# Mutating an antibody Fv against pig phosphohistidine phosphatase

The target is the 14 kDa phosphohistidine phosphatase of Sus scrofa.

Target sequence: AAAADLAQIPDVDIDSDGVFKYVLIRVHAVSPPGTPAGESKEIVRGYKWAEYHADIYDKVSGEMQKKGIDCECLGGGRISHQSQDKKIHVYGYSMGYGRAQHSISTEKIKARYPDYSVTWADDGY

Starting Fv, numbered sequentially along its heavy (H:) and light (L:) chains: VH: QVQLQESGPGLVKPSETLSLTCTVSGFSFKEVGFHWVRQAPGKGLEWLGVIFSDGITNYNTPFTSRLTISVDTSKNQFSLKLSSVTAADTAVYYCARDQSFPLDHWGQGTLVTVSS VL: EIVLTQSPDFQSVTPKEKVTITCRASQSLFLNLHWYQQKPDQSPKLLIKHANELESGIPSRFSGSGSGTDFTLTINSLEAEDAATYYCQQDLKFPWTFGQGTKLEIK

The two are predicted to dock like this:
């Protein structure tokens, strides 16, 4: 089977304003059985419509499965996105998936929003 | 329809333990925080603490030695115990929940008076 | 701990006028500031979440603004039923804290 092209998956997809739940996801190109593991990367997904962290992960992992891409949730938290002030803050945790390593999420977000002040903390919920 | 209702004795003697129960219904315990907030007569709101559905607690600093919050999912209840009470603990006690912050549903409140 | 200071403590207001209440935080909250209304002998009711998101069922005359350390609750065209005490509350860091309250009375 052809390897999935991870480069076409955005590293960061988050809503433009508000406070909302987010998950950090590792995506894997599926390798044929008996071969070395394929490429992987981390992606950040956060949406105001999600009532639970699982809502985000289930939607994203379902879309990835259709493309031959396996996922694992690396944890979650919450994002405060203030587009007028160019500020993003990453904090909290997911009760079901645990705390994401927010430093990883922040580096991804800084790359997507290079003119923003992006901060993180391990405290809060 | 989300509902929360406090219950417990309205009168507690000094030095004893104040014990309250909040009975809840109408929502899943998935990713929920269960909070206690009190209000002394004529005063503002004071957050006491929370227990989350994963069992993690957080208590306001002045109460860390006296407060216990617990949950019994089989009974749809969470509770507050505040030990060694004084007249300063006289207040209306509210239970409240959060589901992705903030406190969107509150009980009706129950007055607890600490008196000899 | 994060201290929230409301202004004013008390305001006597005339129906149909615009009312503003401020909340100042001792450190940045980003958007993690909420507003509650408490009428006499009632439990608090959530009005505004995350600084500016109106809670379902709350009249559109209520709005919130601000971020960081300075937040405002606005009541456009005050109604008699809006006489109450209003509290801001932060949930960015434990312990969660409330402002001291702002009492609105009708003239």
């Amino acid at each position: 089977a052809a390897a999935a092209d991870l480069a076409q998956i955005p590293d960061v997809d988050i809503d433009s304003d508000g406070v909302f739940k987010y998950v950090l996801i590792r995506v894997h190109a599926v390798s044929p059985p008996g071969t070395p593991a394929g490429e992987s990367k981390e992606i950040v997904r956060g949406y105001k419509w999600a009532e639970y962290h699982a809502d985000i992960y289930d939607k994203v992992s379902g879309e990835m499965q259709k493309k031959g891409i396996d996922c694992e949730c690396l944890g979650g938290g919450r994002i405060s996105h203030q587009s007028q002030d160019k500020k993003i803050h990453v904090y909290g945790y997911s009760m079901g998936y645990g705390r994401a390593q927010h430093s990883i999420s922040t580096e991804k977000i800084k790359a997507r929003y290079p003119d923003y002040s992006v901060t993180w903390a391990d405290d809060g919920y | 329809q989300v509902q929360l209702q406090e219950s417990g004795p309205g009168l507690v003697k000094p030095s004893e333990t104040l014990s309250l129960t909040c009975t809840v219904s109408g929502f899943s315990f998935k990713e929920v925080g269960f909070h206690w907030v009190r209000q002394a007569p004529g005063k503002g709101l004071e957050w006491l603490g929370v227990i989350f559905s994963d069992g993690i607690t957080n208590y306001n600093t002045p109460f860390t030695s006296r407060l216990t919050i617990s949950v019994d999912t089989s009974k749809n209840q969470f509770s507050l115990k505040l030990s060694s009470v004084t007249a300063a603990d006289t207040a209306v006690y509210y239970c409240a929940r959060d589901q992705s912050f903030p406190l969107d549903h509150w009980g009706q409140g129950t007055l607890v008076t600490v008196s000899s | 701990e994060i201290v929230l200071t409301q202004s004013p403590d008390f305001q006597s207001v005339t129906p149909k006028e615009k009312v503003t209440i401020t909340c100042r935080a001792s450190q940045s909250l980003f958007l993690n500031l909420h507003w509650y209304q408490q009428k006499p002998d009632q439990s608090p009711k959530l009005l505004i979440k995350h600084a500016n998101e109106l809670e379902s069922g709350i009249p559109s005359r209520f709005s919130g603004s601000g971020s960081g350390t300075d937040f405002t609750l606005t009541i456009n065209s005050l109604e008699a039923e809006d006489a109450a005490t209003y509290y801001c509350q932060q949930d960015l860091k434990f312990p969660w804290t409330f402002g001291q309250g702002t009492k609105l009375e009708i003239k």

All structures and outcomes here are computed predictions, with no experimental confirmation.

## Variant 1

For L:Asn32Glu + L:Glu55Asp + L:Trp96Phe, predicted affinity falls below that of the starting design, which remains the running best.

L:Asn32 originally hydrogen-bonds to target Tyr91 (target residues carry no prefix), while the other two positions make no steady contact. The variant cannot be placed reliably on the target. A longer, charged side chain may suit Tyr91 poorly, but any of the three mutations could be responsible.

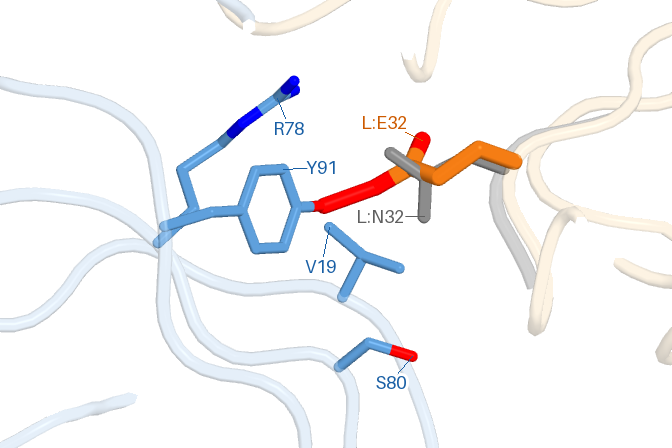
L:Asn32Glu near Val19, Arg78, Ser80 and Tyr91, with the old side chain gray, the new one orange and target residues blue. The close-ups each come from a single predicted structure, whose polar contacts are dashed; the description keeps to bonds found in a majority of the models.

## Variant 2

Following H:Ser28Met + H:Asp54Ile + L:Phe30Thr, the target is expected to be bound worse than by the running best.

H:Ser28 only grazes Tyr52, but H:Asp54 hydrogen-bonds to Tyr93 and rests against Met95, and L:Phe30 leans on His89. Isoleucine's side chain cannot hydrogen-bond and threonine has no ring, which may be why no dependable binding mode emerges.

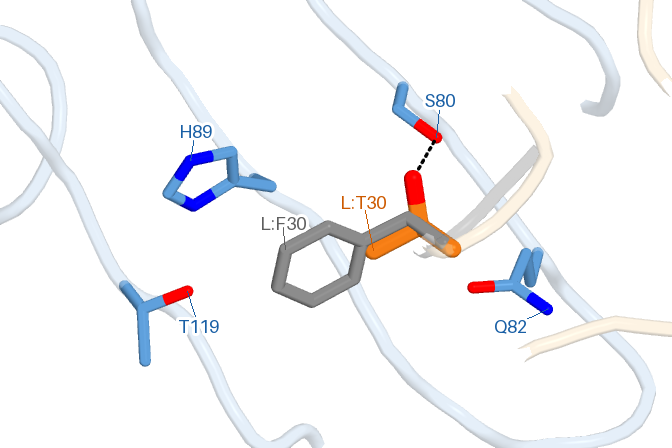
L:Phe30Thr with Ser80, Gln82, His89 and Thr119.

## Variant 3

Versus the running best, L:Leu92His is predicted to bind far worse.

This CDR-L3 leucine lies against Tyr91, and replacing it is enough to leave the whole pose uncertain. The likely reason is that Tyr91's ring prefers an aliphatic neighbor here to a rigid, polar imidazole.

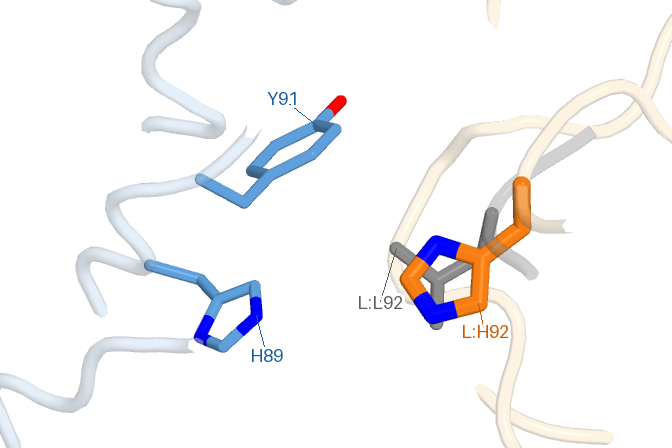
L:Leu92His beside His89 and Tyr91.

## Variant 4

With L:Phe30His, predicted affinity is about retained, and the running best stays unchanged.

Histidine keeps the CDR-L1 packing against His89 and adds a hydrogen bond to it. Elsewhere, the light chain gains packing on Tyr91 and Gly124, while the heavy chain loses hydrogen bonds to Tyr93 and Tyr52. These changes may roughly cancel.

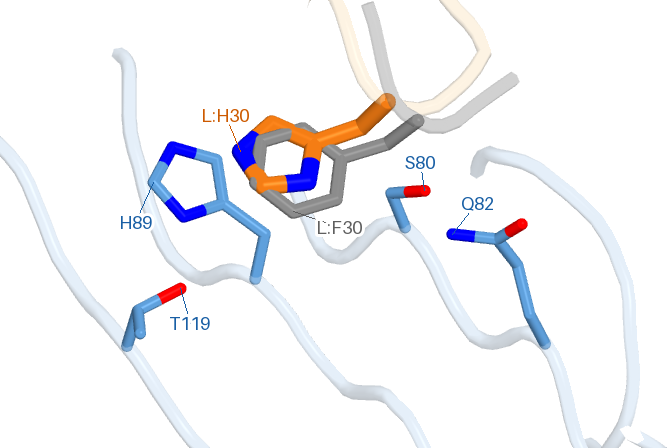
L:Phe30His among Ser80, Gln82, His89 and Thr119.

## Variant 5

After L:Phe30Tyr + L:Lys93Arg, modelled binding is worse than for the running best.

Both swaps are conservative, yet both alter existing contacts: L:Phe30 against His89, and the salt bridge from L:Lys93 to Asp123. The new pose is too uncertain to show whether the added hydroxyl or the bulkier cation is the problem.

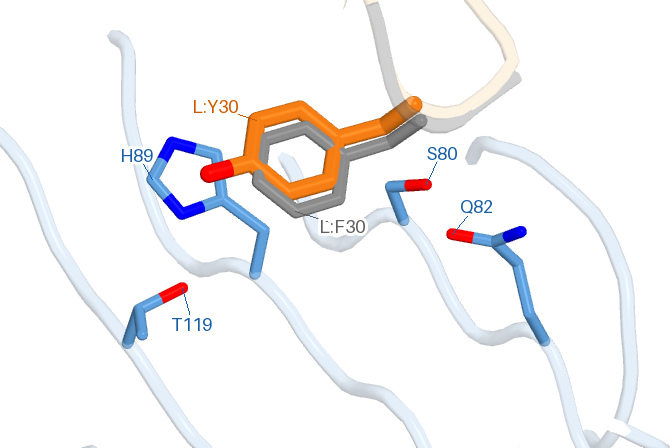
L:Phe30Tyr with Ser80, Gln82, His89 and Thr119.

## Variant 6

Versus the running best, H:Phe34Leu + H:Phe52Leu is predicted to bind far better. Both mutations carry forward.

In CDR-H2, H:Leu52 covers Met95 and Tyr125 as phenylalanine did, and H:34 has no steady target contact with either side chain. The gains appear elsewhere: H:Asp98 now hydrogen-bonds to Tyr125, and both it and L:Trp96 pack against that residue, although H:Glu31 leaves Met95. The smaller leucines may let the loops close around Tyr125, but neither can take the credit alone.

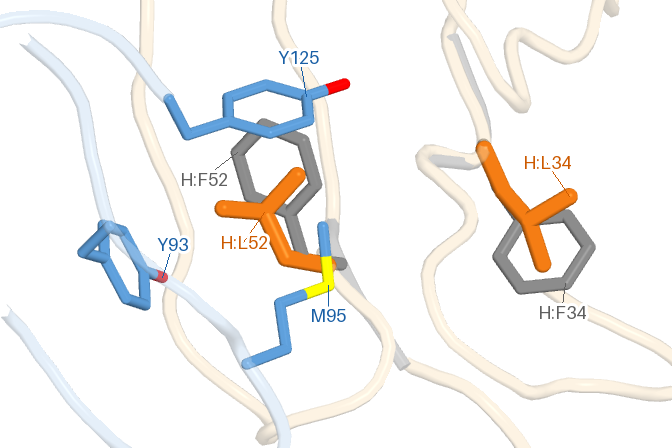
H:Phe52Leu and H:Phe34Leu with Tyr93, Met95 and Tyr125.

## Variant 7

For H:His35Trp + L:Phe30His + L:Phe94His, predicted affinity drops far below the running best.

L:Phe94 sits against Gly124 and Tyr125, whereas histidine only skims them. H:Trp35 reaches Tyr125 no better than its predecessor, and H:Asp98 and H:Phe101 lose their packing there. Since L:Phe30His was neutral earlier, suspicion falls on the other two mutations and a loosened hold on Tyr125.

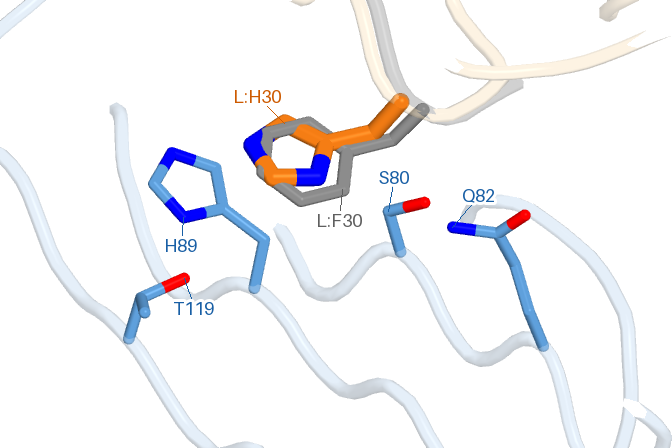
L:Phe30His near Ser80, Gln82, His89 and Thr119.

## Variant 8

Following H:Lys30Arg + H:Ile56Arg + H:Gln99Gly, the target is expected to be bound better, making this the running best.

H:Ile56 hardly reaches Tyr93, but the longer, polar arginine packs against it and adds a hydrogen bond, despite the like charge of target Arg99 nearby. H:Arg30 stays on Tyr52. H:Gly99 gives up glutamine's contacts with Glu51, while the neighboring H:Ser100 backbone gains a hydrogen bond to Arg78. The Tyr93 contact is a plausible contributor, though it is not tested separately.

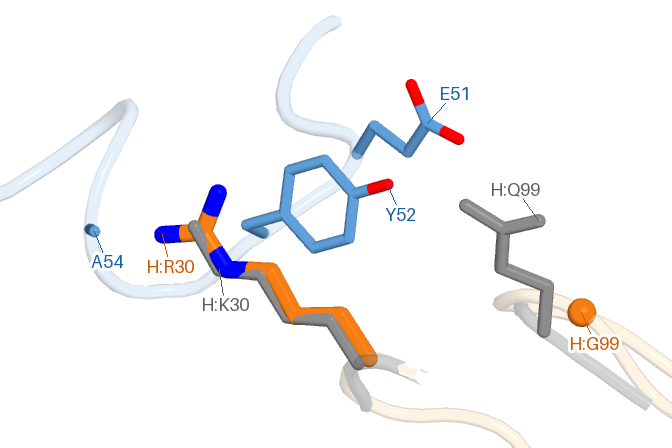
H:Lys30Arg and H:Gln99Gly with Glu51, Tyr52 and Ala54.

## Variant 9

Versus the running best, L:Phe30Asn binds worse in the prediction.

Packing against His89 gives way to glancing contacts with Ser80, Gln82, Lys87 and His89, and L:Ser67 loses its hydrogen bond to Gln82. Polar histidine was tolerated here, so the missing ring probably matters more than the added polarity.

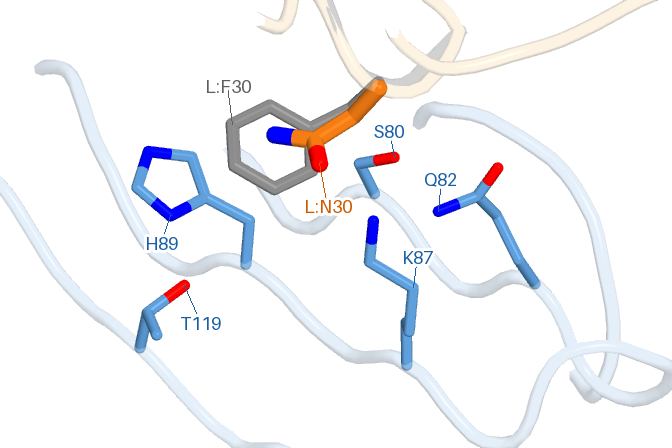
L:Phe30Asn among Ser80, Gln82, Lys87 and His89.

## Variant 10

With H:Glu31Asn + L:Asn32Trp + L:Glu53Thr, computed affinity is greatly diminished versus the running best.

The mutations remove two salt bridges, H:Glu31 to Lys21 and L:Glu53 to Lys48. They also put at risk H:Glu31's hydrogen bonds to His53 and place a bulky indole where L:Asn32 meets Tyr91. No trustworthy pose results, so the individual costs are unknown.

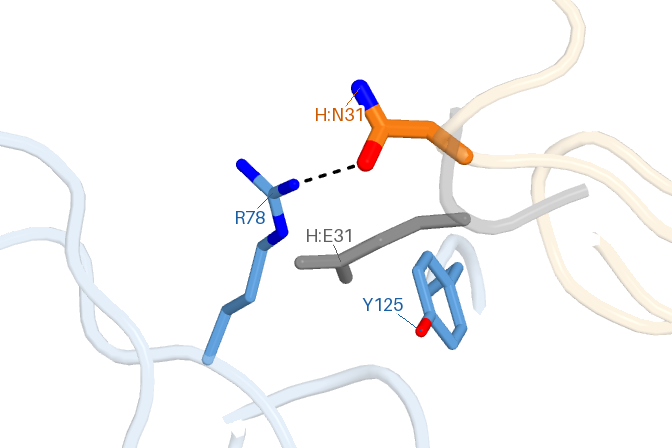
H:Glu31Asn with Arg78 and Tyr125, the old binder overlaid on the new pose.

## Variant 11

After H:Arg56Val + L:His50Leu + L:Leu92Ser, predicted binding is weaker than for the running best.

L:Leu50 preserves the contact with Val19. Valine, however, loses arginine's hydrogen bond and packing at Tyr93, and L:Ser92 leaves Tyr91, merely brushing Asp123 and Gly124. Shortening the side chains facing these two tyrosines probably outweighs the new heavy-chain contacts with Tyr93 and Tyr125.

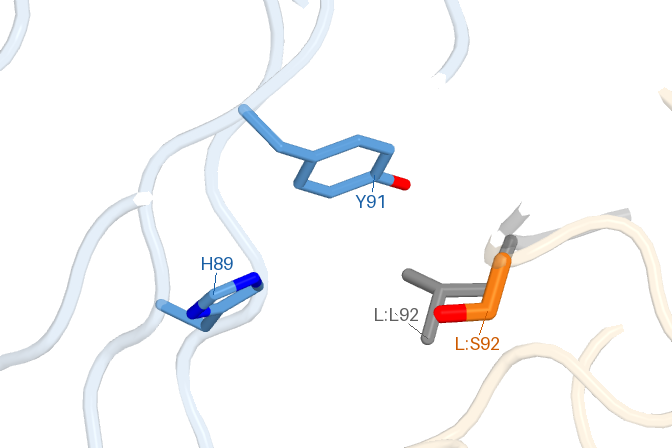
L:Leu92Ser beside His89 and Tyr91.

## Variant 12

Versus the running best, H:Asp98Ile + L:Leu92Tyr is modelled to bind worse.

L:Tyr92 keeps Tyr91 and adds packing and a hydrogen bond at His89, plus a backbone hydrogen bond with Gly124. Meanwhile, H:Ile98 loses aspartate's hold on Tyr125, H:Leu52 slips off that residue, and H:Asp54 loses its bond to Tyr93. A richer local interface apparently fails to repay the heavy chain's losses.

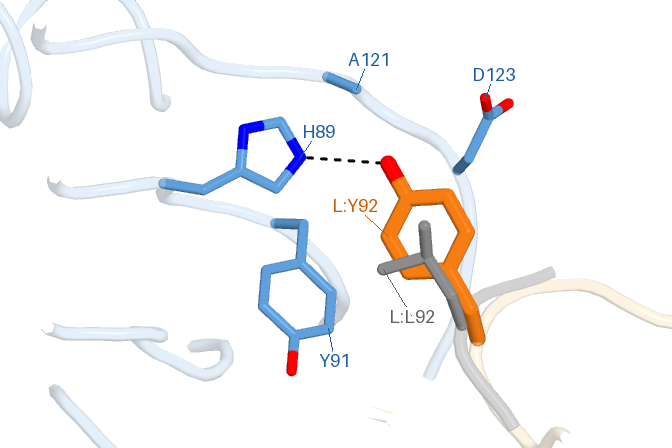
L:Leu92Tyr with His89, Tyr91, Ala121 and Asp123.

## Variant 13

For H:Pro102Ser, predicted affinity improves slightly, and the variant becomes the running best.

Neither residue steadily touches the target. Next door, H:Phe101 gains packing against Lys21, Arg78 and Tyr125, while H:Ser100 loses its backbone bond to Arg78. Removing proline's constraint may let CDR-H3 settle differently.

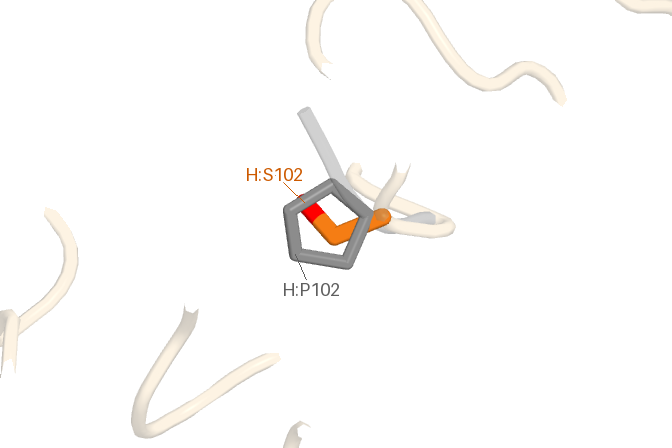
H:Pro102Ser, with no target residue near enough to draw.

## Variant 14

Following H:Phe101Ala, the target is expected to be bound about as well as by the running best, which keeps its phenylalanine.

Alanine abandons Lys21, Arg78 and Tyr125, and the salt bridge from L:Asp91 to Arg78 also disappears. H:Asp98 gains packing against Tyr125, but the contacts do not really explain why so much loss costs so little.

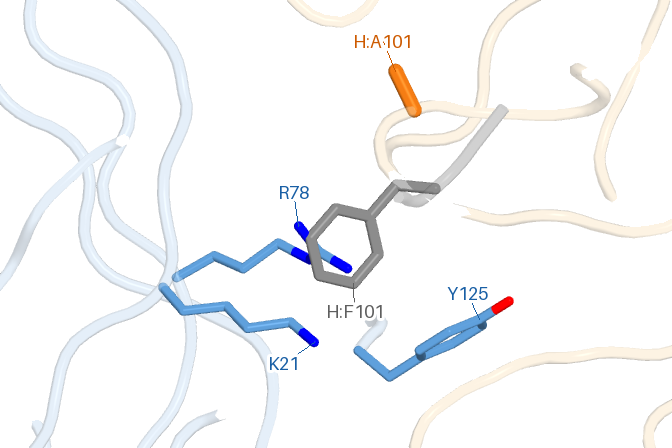
H:Phe101Ala with Lys21, Arg78 and Tyr125.

## Variant 15

Versus the running best, H:Leu52Phe + H:Arg56Gly is predicted to bind worse.

The restored phenylalanine still meets Met95 and Tyr125. Glycine cannot replace arginine's contacts with Tyr93, and H:Asp54 loses its hydrogen bond there too. This fits a preference for H:Leu52, H:Arg56 or both, without separating them.

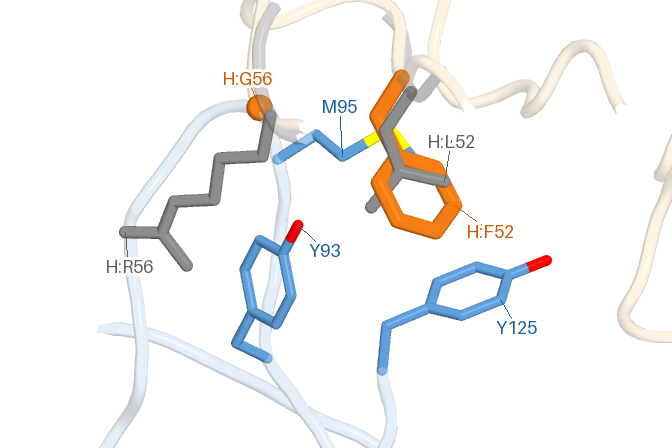
H:Leu52Phe and H:Arg56Gly with Tyr93, Met95 and Tyr125.

## Variant 16

With L:Asn32Ser, predicted affinity improves over the running best, and the mutation carries forward.

Serine keeps the hydrogen bond to Tyr91. No new contact appears and L:Trp96 stops packing against Tyr125, so the contacts alone do not explain the gain. A smaller side chain may make the same bond with less crowding, consistent with the poorer variants carrying glutamate or tryptophan here.

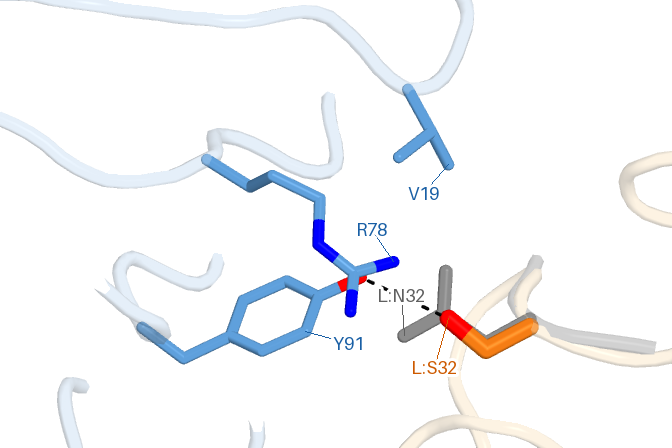
L:Asn32Ser near Val19, Arg78 and Tyr91.

## Variant 17

After H:Arg30Tyr + L:Phe30Tyr, modelled binding is slightly worse than for the running best, so neither mutation is kept.

H:Tyr30 still rests on Tyr52, and L:Tyr30 holds His89 while adding a hydrogen bond to it. These contacts offer no clear cause for the small decline.

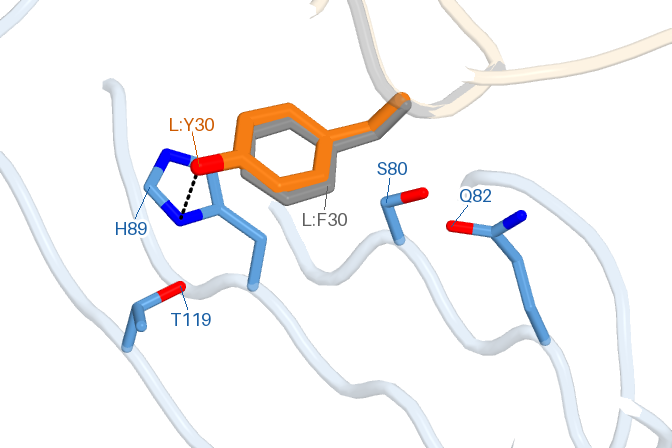
L:Phe30Tyr among Ser80, Gln82, His89 and Thr119.

## The overall best design

Variant 16 is the overall best and is predicted to bind far better than the start, with a confidently modelled interface. It carries H:Lys30Arg + H:Phe34Leu + H:Phe52Leu + H:Ile56Arg + H:Gln99Gly + H:Pro102Ser + L:Asn32Ser.

Final sequence: VH: QVQLQESGPGLVKPSETLSLTCTVSGFSFREVGLHWVRQAPGKGLEWLGVILSDGRTNYNTPFTSRLTISVDTSKNQFSLKLSSVTAADTAVYYCARDGSFSLDHWGQGTLVTVSS VL: EIVLTQSPDFQSVTPKEKVTITCRASQSLFLSLHWYQQKPDQSPKLLIKHANELESGIPSRFSGSGSGTDFTLTINSLEAEDAATYYCQQDLKFPWTFGQGTKLEIK

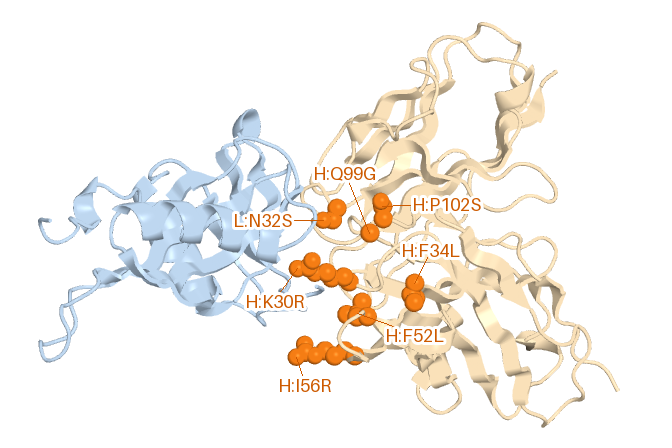
The final complex, with the target pale blue, the binder pale orange and side chains that differ from the start as orange spheres.

## What this target wants

Single mutations give the clearest evidence. The predictions favor an aliphatic leucine at L:92 and a small hydrogen-bonding serine at L:32, both facing Tyr91. At L:30 they favor a phenylalanine or histidine ring against His89.

Combined mutations suggest enclosing Tyr125 with hydrophobic H:Leu52 and L:Phe94 and hydrogen-bonding H:Asp98, alongside leucine at the noncontacting H:34. They also favor polar partners for Tyr93, supplied by H:Asp54 and the long H:Arg56. The salt bridges from H:Glu31 to Lys21, L:Glu53 to Lys48 and L:Lys93 to Asp123 look worth keeping, though none is tested alone. In CDR-H3, serine slightly outperforms proline at H:102, and the H:101 ring appears dispensable.

The predictions argue against histidine at L:92 and asparagine at L:30. More tentatively, they disfavor bulk at L:32, removal of the salt-bridging charges, and new contacts that come at the expense of Tyr93 or Tyr125.